# A nanobody against a fungal WH1 domain

The starting design is a nanobody of 120 residues, modelled with all three CDR loops against a WH1 domain-containing protein from Agaricineae.

Target: MPSTSTLSDDEKAKIKSAIPTPKNKVHFGALARIYYAYPQPTKWSYAGLQGALVFSQSNQDNSFHFQMVDLDGTRGVIWDHELYEGLEFNQDRAFFLSFAGDACMIGFVFADESEAKTFFKKVKAKRNNKGSKPKSEKKKVSKGGIDKSMISAPKAGVLIRHGQHF

Starting nanobody: QVQLVESGGGLVQAGGSLRLSCAASGSTENIGSMGWYRQAPGKQREVVATSLFGGRTDYADSVKGRFTISRDNDKNTVDLQMNNLKPEDTADYYCRAEELSPGEEPYEYWGQGTQVTVSS

Computed backbone of the complex, before any changes:
Amino acid sequence: MPSTSTLSDDEKAKIKSAIPTPKNKVHFGALARIYYAYPQPTKWSYAGLQGALVFSQSNQDNSFHFQMVDLDGTRGVIWDHELYEGLEFNQDRAFFLSFAGDACMIGFVFADESEAKTFFKKVKAKRNNKGSKPKSEKKKVSKGGIDKSMISAPKAGVLIRHGQHF
Amino acid sequence: QVQLVESGGGLVQAGGSLRLSCAASGSTENIGSMGWYRQAPGKQREVVATSLFGGRTDYADSVKGRFTISRDNDKNTVDLQMNNLKPEDTADYYCRAEELSPGEEPYEYWGQGTQVTVSS
Repeated sequence: MPSTSTLSDDEKAKIKSAIPTPKNKVHFGALARIYYAYPQPTKWSYAGLQGALVFSQSNQDNSFHFQMVDLDGTRGVIWDHELYEGLEFNQDRAFFLSFAGDACMIGFVFADESEAKTFFKKVKAKRNNKGSKPKSEKKKVSKGGIDKSMISAPKAGVLIRHGQHF
Repeated sequence: QVQLVESGGGLVQAGGSLRLSCAASGSTENIGSMGWYRQAPGKQREVVATSLFGGRTDYADSVKGRFTISRDNDKNTVDLQMNNLKPEDTADYYCRAEELSPGEEPYEYWGQGTQVTVSS
């Protein structure tokens, strides 16, 4: 199991319950808050979502997901965003990571900088060619078919309709 | 801008209890951690207890089992329940908050402190 040093054993159990094996593989999880650059694309607004932010993979179709698991109660996954091919994941600050979501930029504020760094590395390793053997001579080749359509309606998480924005 | 106001300090006999409270006001939505520090005369300021926005707490070894930190995100308060107080707990107690705003460097805020005196 990946290290989640800011999470208790009880909190790790909530992740395992909400994102169970063998249907899913959890690559890393850490305490975070979600921000949107919305409605103004130049200003970050707290989405009102905090909990265990998980980088996971579905074993049914190999899709990657950012999922937030509720730690205050037992609501399970309260926010979900699928990673699209070509997603550019940025580390804007030691504690802050961002990417373009469906309708706006999405940001993650981590409680622990070392976990933000680990989360970033795990995502880059699984999404970029880092550690891939076949890419050694082709690092300069851009991927054709990368989806650059980054602005769409913000994806409502599974539970955002509980009075959250969007 | 965050302001921190402590309350609850005072004089107490050894073995007694006190509850410190710290209320945060202003733009508090980006506060990540809150906690209590203390400084006895002639000594360095030291951490007593901290609480992260996800509920994780950490305690100095000298207070484990006697002190309990609790945080109320709706009221933007962090409290320190101090039980079985000892004369060596005598110090100025300070509230601290760390702000983690996207796109900016972390920033910390301190209260003015509240005095706790434990008589033997």

Numbering runs sequentially along each chain, not by an antibody scheme. Every structure here, and every gain or loss in binding, is a computational estimate rather than a measurement.

CDR1 lies along a strand of the target, with the backbone at E29 and I31 hydrogen bonding to the target's R33, and N30 to its Y35. In CDR2, L52 and F53 cover the patch around the target's L31 and A111, while R56 reaches its S5 and T6. CDR3 lays L100, P102 and P106 across a largely aromatic surface made of the target's Y35, W44, F95, F96 and V109. The framework's R71 sits near the like charge of the target's R33.

Each mutant is made from, and compared with, the best design so far, which I call the parent.

## CDR2 and its neighboring loops

We begin with L to F at position 52, where the leucine rests against the target's L31 and A111. Relative to the parent, this greatly weakens the predicted association. The mutant has no reliable placement on the target, so I can only infer that the ring is too bulky here. The leucine stays.

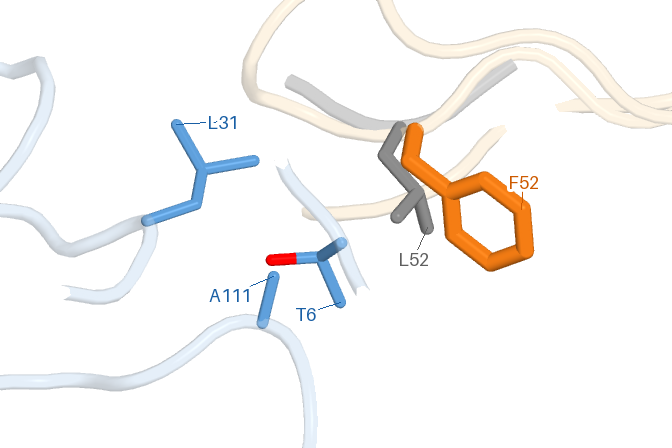
L to F at position 52, overlaid on the parent's pose near the target's T6, L31 and A111, with the old side chain gray, the new one orange and target residues blue. In every panel, a dashed line is a polar contact in that particular model; a bond that most other predictions lack is treated as absent in the text.

The next mutant combines F to W at position 53, S to D at position 101 and G to D at position 103. F53 covers the target's L31, A32, R33, Q50 and A111, S101 grazes its F95, and the G103 backbone hydrogen bonds to its R93. With these replacements, the binder is predicted to bind more tightly, and this becomes the parent.

W53 keeps the old contacts and adds the target's F110, while D101 remains peripheral. D103 lies against the target's K43 and W44 and hydrogen bonds to the W44 backbone, and the P102 backbone now bonds to R93. A broader ring and a new polar anchor both make sense, but their contributions cannot be separated.

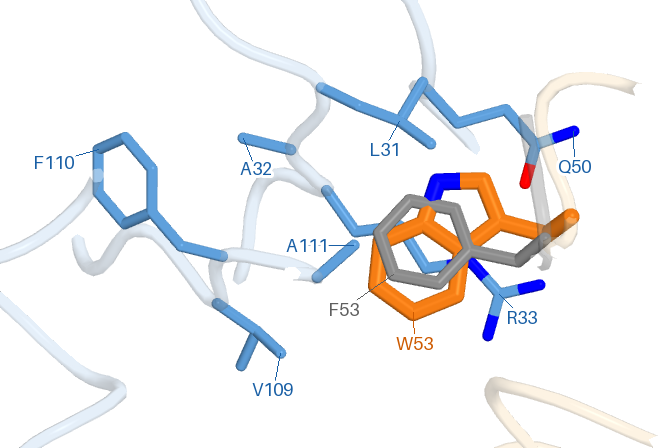
F to W at position 53, among the target's L31, A32, R33, Q50, F110 and A111.

In CDR1 comes N to Y at position 30, where the asparagine touches and hydrogen bonds to the target's Y35. Predicted binding deteriorates sharply. The tyrosine still meets Y35 but makes no hydrogen bond, and in CDR2, W53 loses the target's Q50 and R56 its bond to the S5 backbone. Probably the short amide fits a geometry that the long ring cannot. N30 is kept.

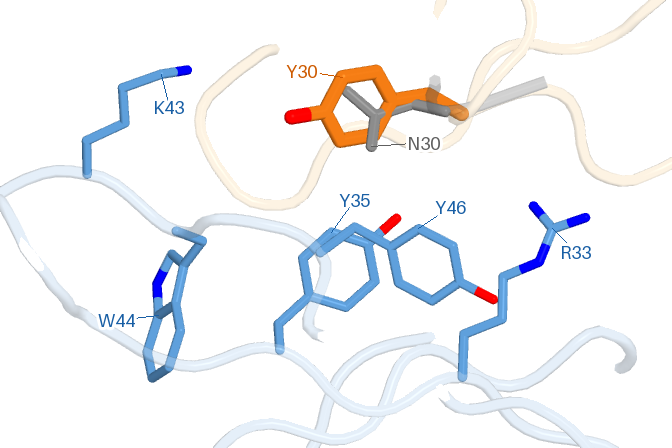
N to Y at position 30, near the target's R33, Y35, W44 and Y46.

Now take N in place of the leucine, L to N at position 52; in this parent L52 touches the target's T6 and L31. The replacement greatly strengthens the predicted association and is carried forward. Yet N52 only brushes the target's L31 and A111, and R56 loses its bond to the S5 backbone, so the contacts do not explain the gain. A compact polar side chain may simply let the loop settle better.

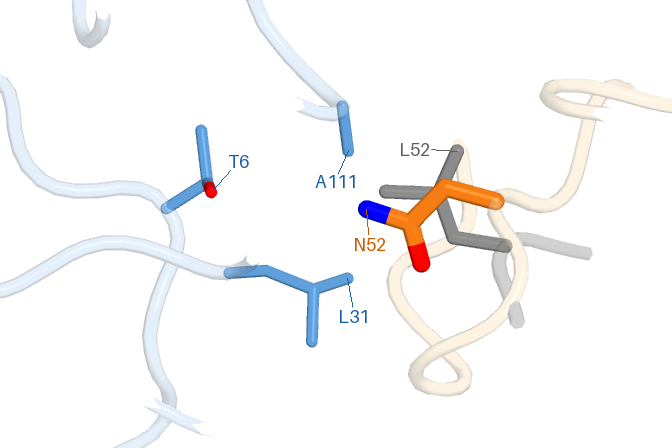
L to N at position 52, beside the target's T6, L31 and A111.

## The F95 and L31 patches

In CDR3, L to A at position 100 shortens a side chain that lies against the target's F95 and V109. The binder is expected to bind much less tightly, so L100 stays. Alanine keeps F95 but cannot reach V109, and the binder's P106 also comes off F95. New CDR2 contacts, N52 with the target's A111 backbone and W53 with its F110, do not compensate. The leucine seems to fill a hydrophobic space that a methyl group leaves open.

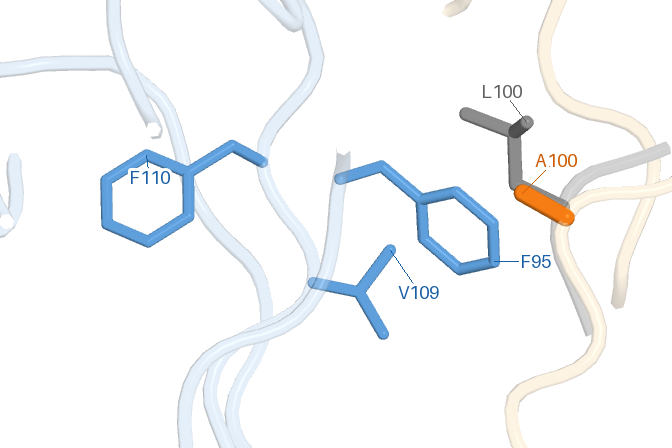
L to A at position 100, with the target's F95, V109 and F110.

N to P at position 52 replaces the asparagine that skims the target's L31 and A111. Computed binding deteriorates severely, and the parent stands. The proline makes no lasting contact with the target. Since it restricts the backbone and donates no hydrogen bond, I suspect that this position matters through the shape of CDR2.

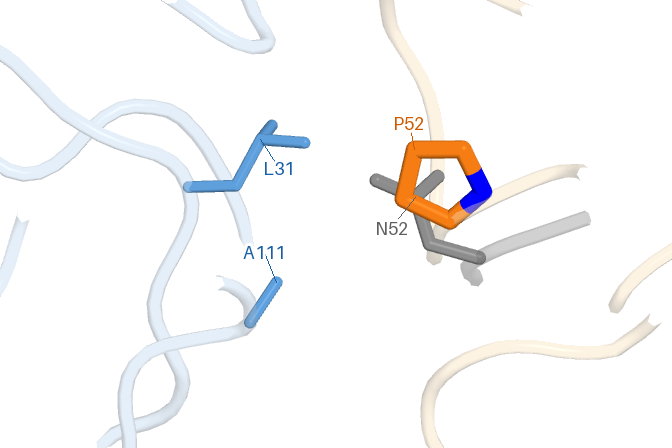
N to P at position 52, near the target's L31 and A111.

Further along the loop, R to F at position 56 exchanges an arginine that leans on the target's T6. The predicted association is much weaker than the parent's, and R56 is retained. F56 turns up against the target's L31, A32, R33, F110 and A111, largely the patch W53 occupies in the parent, while L100 loses the target's V109. This suggests that the new ring draws the binder out of register.

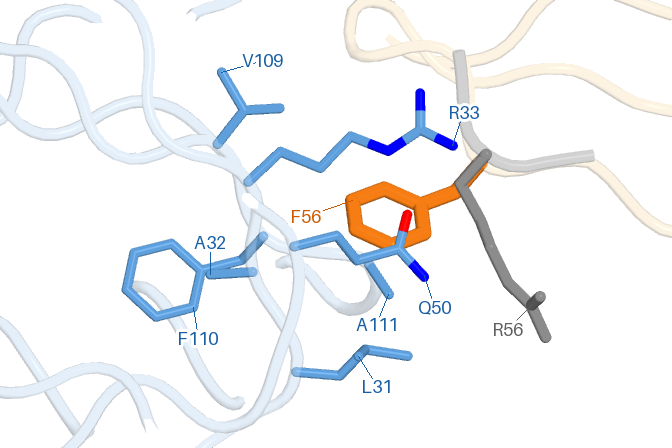
R to F at position 56, with the parent overlaid on the mutant's pose near the target's L31, A32, R33, F110 and A111.

One mutant spans all three loops, with N to L at position 30, W to F at position 53 and P to F at position 102. N30 bonds to the target's Y35, and W53 covers its L31, A32, R33 and A111. P102 nestles among its Y35, W44, F96 and V109, with a backbone bond to R93. The binder is predicted to bind far less tightly, and none of these is kept.

No dependable complex emerges. Phenylalanine at 53 was accommodated in the starting design, so I suspect the lost amide at 30 or crowding at 102, though neither is isolated.

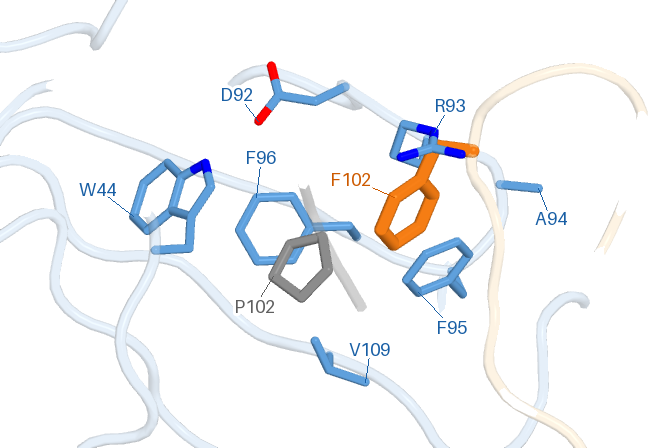
P to F at position 102, overlaid on the parent's pose near the target's W44, R93, F95, F96 and V109.

## CDR3 along the aromatic surface

L to H at position 100 puts an imidazole where leucine meets the target's F95 and V109. Modelled binding falls off steeply, and the parent is unchanged. Histidine touches F95 but not V109. Its flat, polar ring is presumably a poor match for this greasy recess.

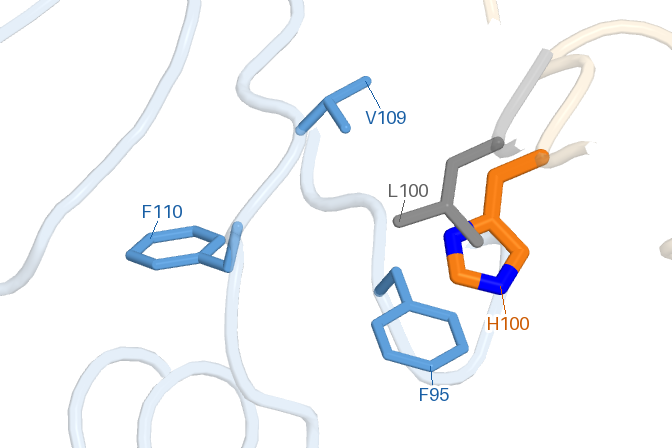
L to H at position 100, with the target's F95, V109 and F110.

L to F at position 100 offers the same F95 and V109 a larger hydrophobic group in place of leucine. This greatly weakens the predicted association, and L100 again stays. The mutant's position on the target is uncertain. Taken with alanine and histidine, the result suggests that the site selects for shape as well as hydrophobicity.

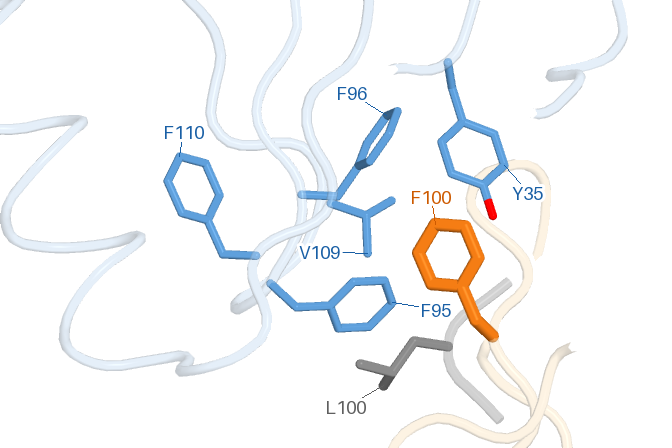
L to F at position 100, near the target's Y35, F95, F96 and V109.

Next come G to L at position 54, P to Q at position 102 and D to W at position 103. G54 lightly contacts the target's E11 and L31, P102 sits among its Y35, W44, F96 and V109, and D103 contacts its K43 and bonds to the W44 backbone. The binder is expected to bind much less tightly, and the set is discarded.

There is no trustworthy pose to inspect. Losing proline's rigidity, losing the carboxylate or adding bulk at a glycine could each be responsible.

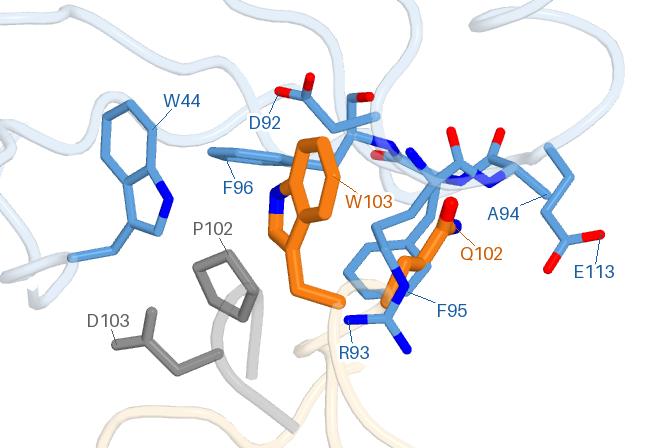
P to Q at position 102 and D to W at position 103, overlaid on the parent's pose near the target's W44, R93, F95 and F96.

## From the R33 strand to W44

W to E at position 53 swaps the ring covering the target's L31, A32, R33 and A111 for a carboxylate. Predicted binding deteriorates drastically, so W53 remains. The mutant finds no convincing seat. Although glutamate might pair with R33, the patch is mostly nonpolar and seems to need a broad ring more than a countercharge.

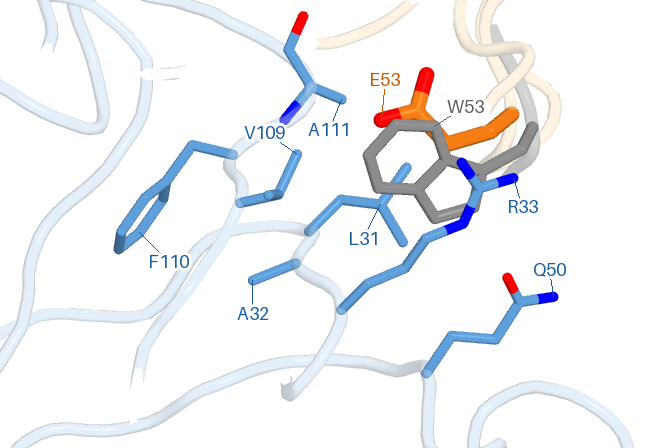
W to E at position 53, overlaid on the parent's pose near the target's L31, A32, R33 and A111.

Another combination is G to R at position 32, L to I at position 100 and E to F at position 104. G32 is just within reach of the target's R33, L100 contacts its F95 and V109, and the E104 backbone bonds to its R93. Together they greatly weaken the predicted association and are not adopted.

The binder's R32 meets the target's A111 and forms a salt bridge with E113, R56 forms another with the target's D112, and F104 keeps the backbone bond. But I100 misses V109, and I31 loses its bond to the target's R33. The loss of V109 echoes alanine and histidine at 100, though I cannot blame isoleucine alone. Extra salt bridges are evidently no guarantee of a better prediction.

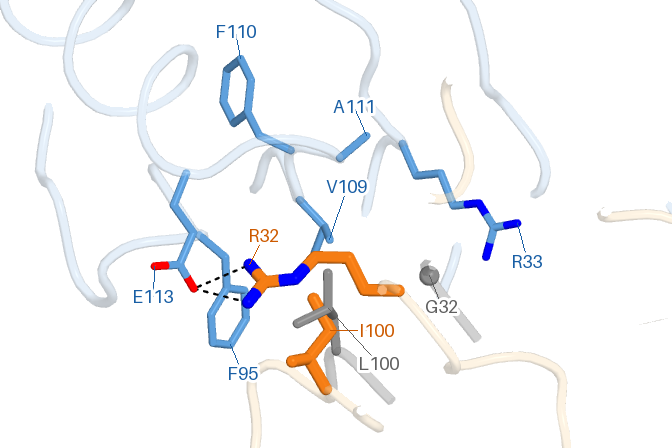
L to I at position 100 and G to R at position 32, with the target's R33, F95, V109, A111 and E113.

G to I at position 55 adds a side chain where the binder has no persistent contact with the target. The binder is predicted to bind more tightly, and this mutant becomes the parent.

I55 settles against the target's L31, Q50 and L71. The W53 backbone now bonds to Q50, N52 contacts A111, and E29 bonds to the target's Y46 backbone, although I31 gives up its bond to R33. The likely benefit is coverage of unused hydrophobic surface next to the tryptophan's patch.

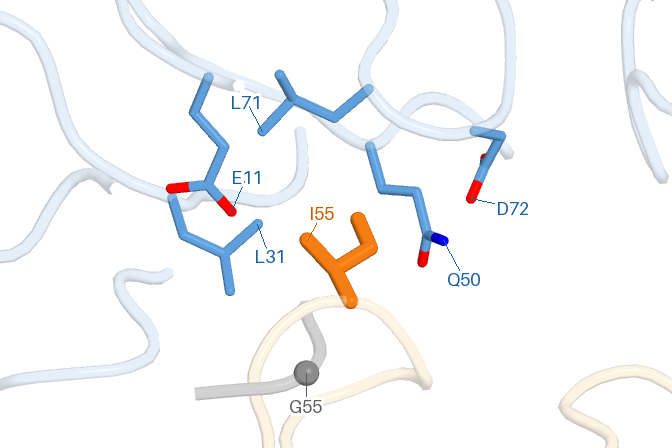
G to I at position 55, with the target's L31, Q50 and L71.

D to I at position 103 replaces an aspartate that lies against the target's W44, bonds to that residue's backbone, and bonds through its own backbone to R93. Computed binding deteriorates, though less severely than in the other losses, and D103 is kept.

Isoleucine preserves the W44 contact and the R93 bond, and the D101 backbone gains a bond to R93. However, the hydrogen bond to W44 disappears and P102 slips off the target's V109. The carboxylate probably helps pin the loop tip.

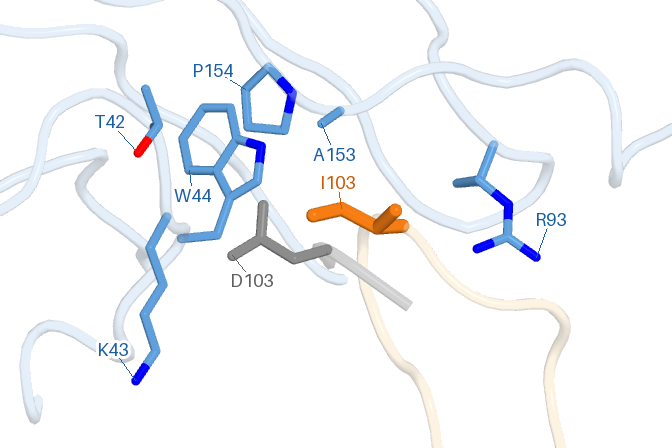
D to I at position 103, near the target's K43, W44 and R93.

N to V at position 30, W to D at position 53 and D to R at position 103 arrive together. N30 bonds to the target's Y35, W53 spans its L31, A32, R33, V109 and A111 with a backbone bond to Q50, and D103 engages its W44 and R93. The predicted association is far weaker, and the parent stands.

No credible pose remains. Each position has already suffered from a single replacement, and the aspartate recalls glutamate at 53, but the damage cannot be apportioned.

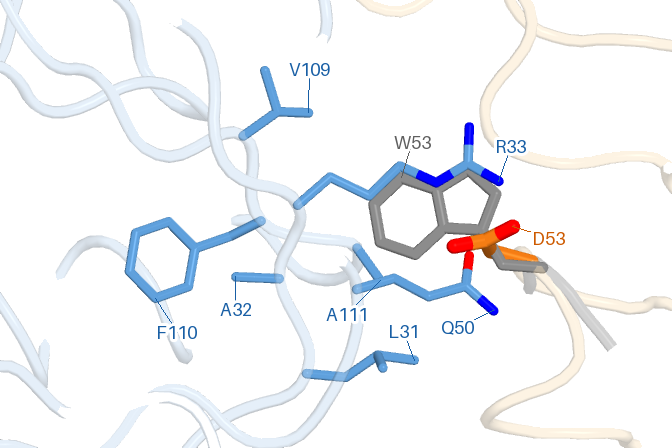
W to D at position 53, overlaid on the parent's pose near the target's L31, R33, Q50, V109 and A111.

## The assembled interface

The best design overall carries N52, W53, I55, D101 and D103. It is predicted to bind far better than the start, with a confidently modelled interface. In that model, R56 hydrogen bonds to the target's T6 and forms a salt bridge with its E115, while E105 forms one with its R93.

Final nanobody: QVQLVESGGGLVQAGGSLRLSCAASGSTENIGSMGWYRQAPGKQREVVATSNWGIRTDYADSVKGRFTISRDNDKNTVDLQMNNLKPEDTADYYCRAEELDPDEEPYEYWGQGTQVTVSS

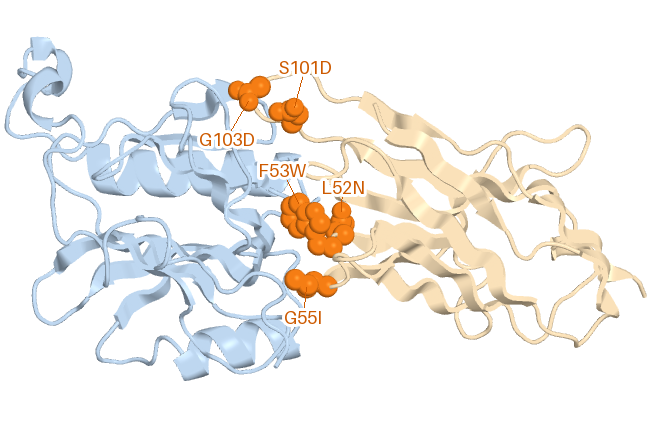
The whole final complex, with the target pale blue, the binder pale orange and side chains that differ from the start as orange spheres.

## What this target wants

The predictions favor a binder that covers two hydrophobic regions with closely fitted side chains. The patch around the target's L31, R33 and A111 takes a large aromatic at binder position 53, extended toward L71 by isoleucine at 55. The surface around the target's W44, F95, F96 and V109 takes leucine at 100 and proline at 102, although that proline was only ever replaced alongside other residues.

Around these, the predictions favor short polar side chains: asparagine at 30 for the target's Y35, aspartate at 103 for its W44 backbone, and asparagine at 52, perhaps for loop shape. Arginine suits 56, and the CDR3 backbone from 102 to 104 bonds to the target's R93.

They disfavor acids at 53, tyrosine at 30, phenylalanine at 52 or 56, proline at 52, isoleucine at 103, and any replacement at 100 that gives up the contact with the target's V109.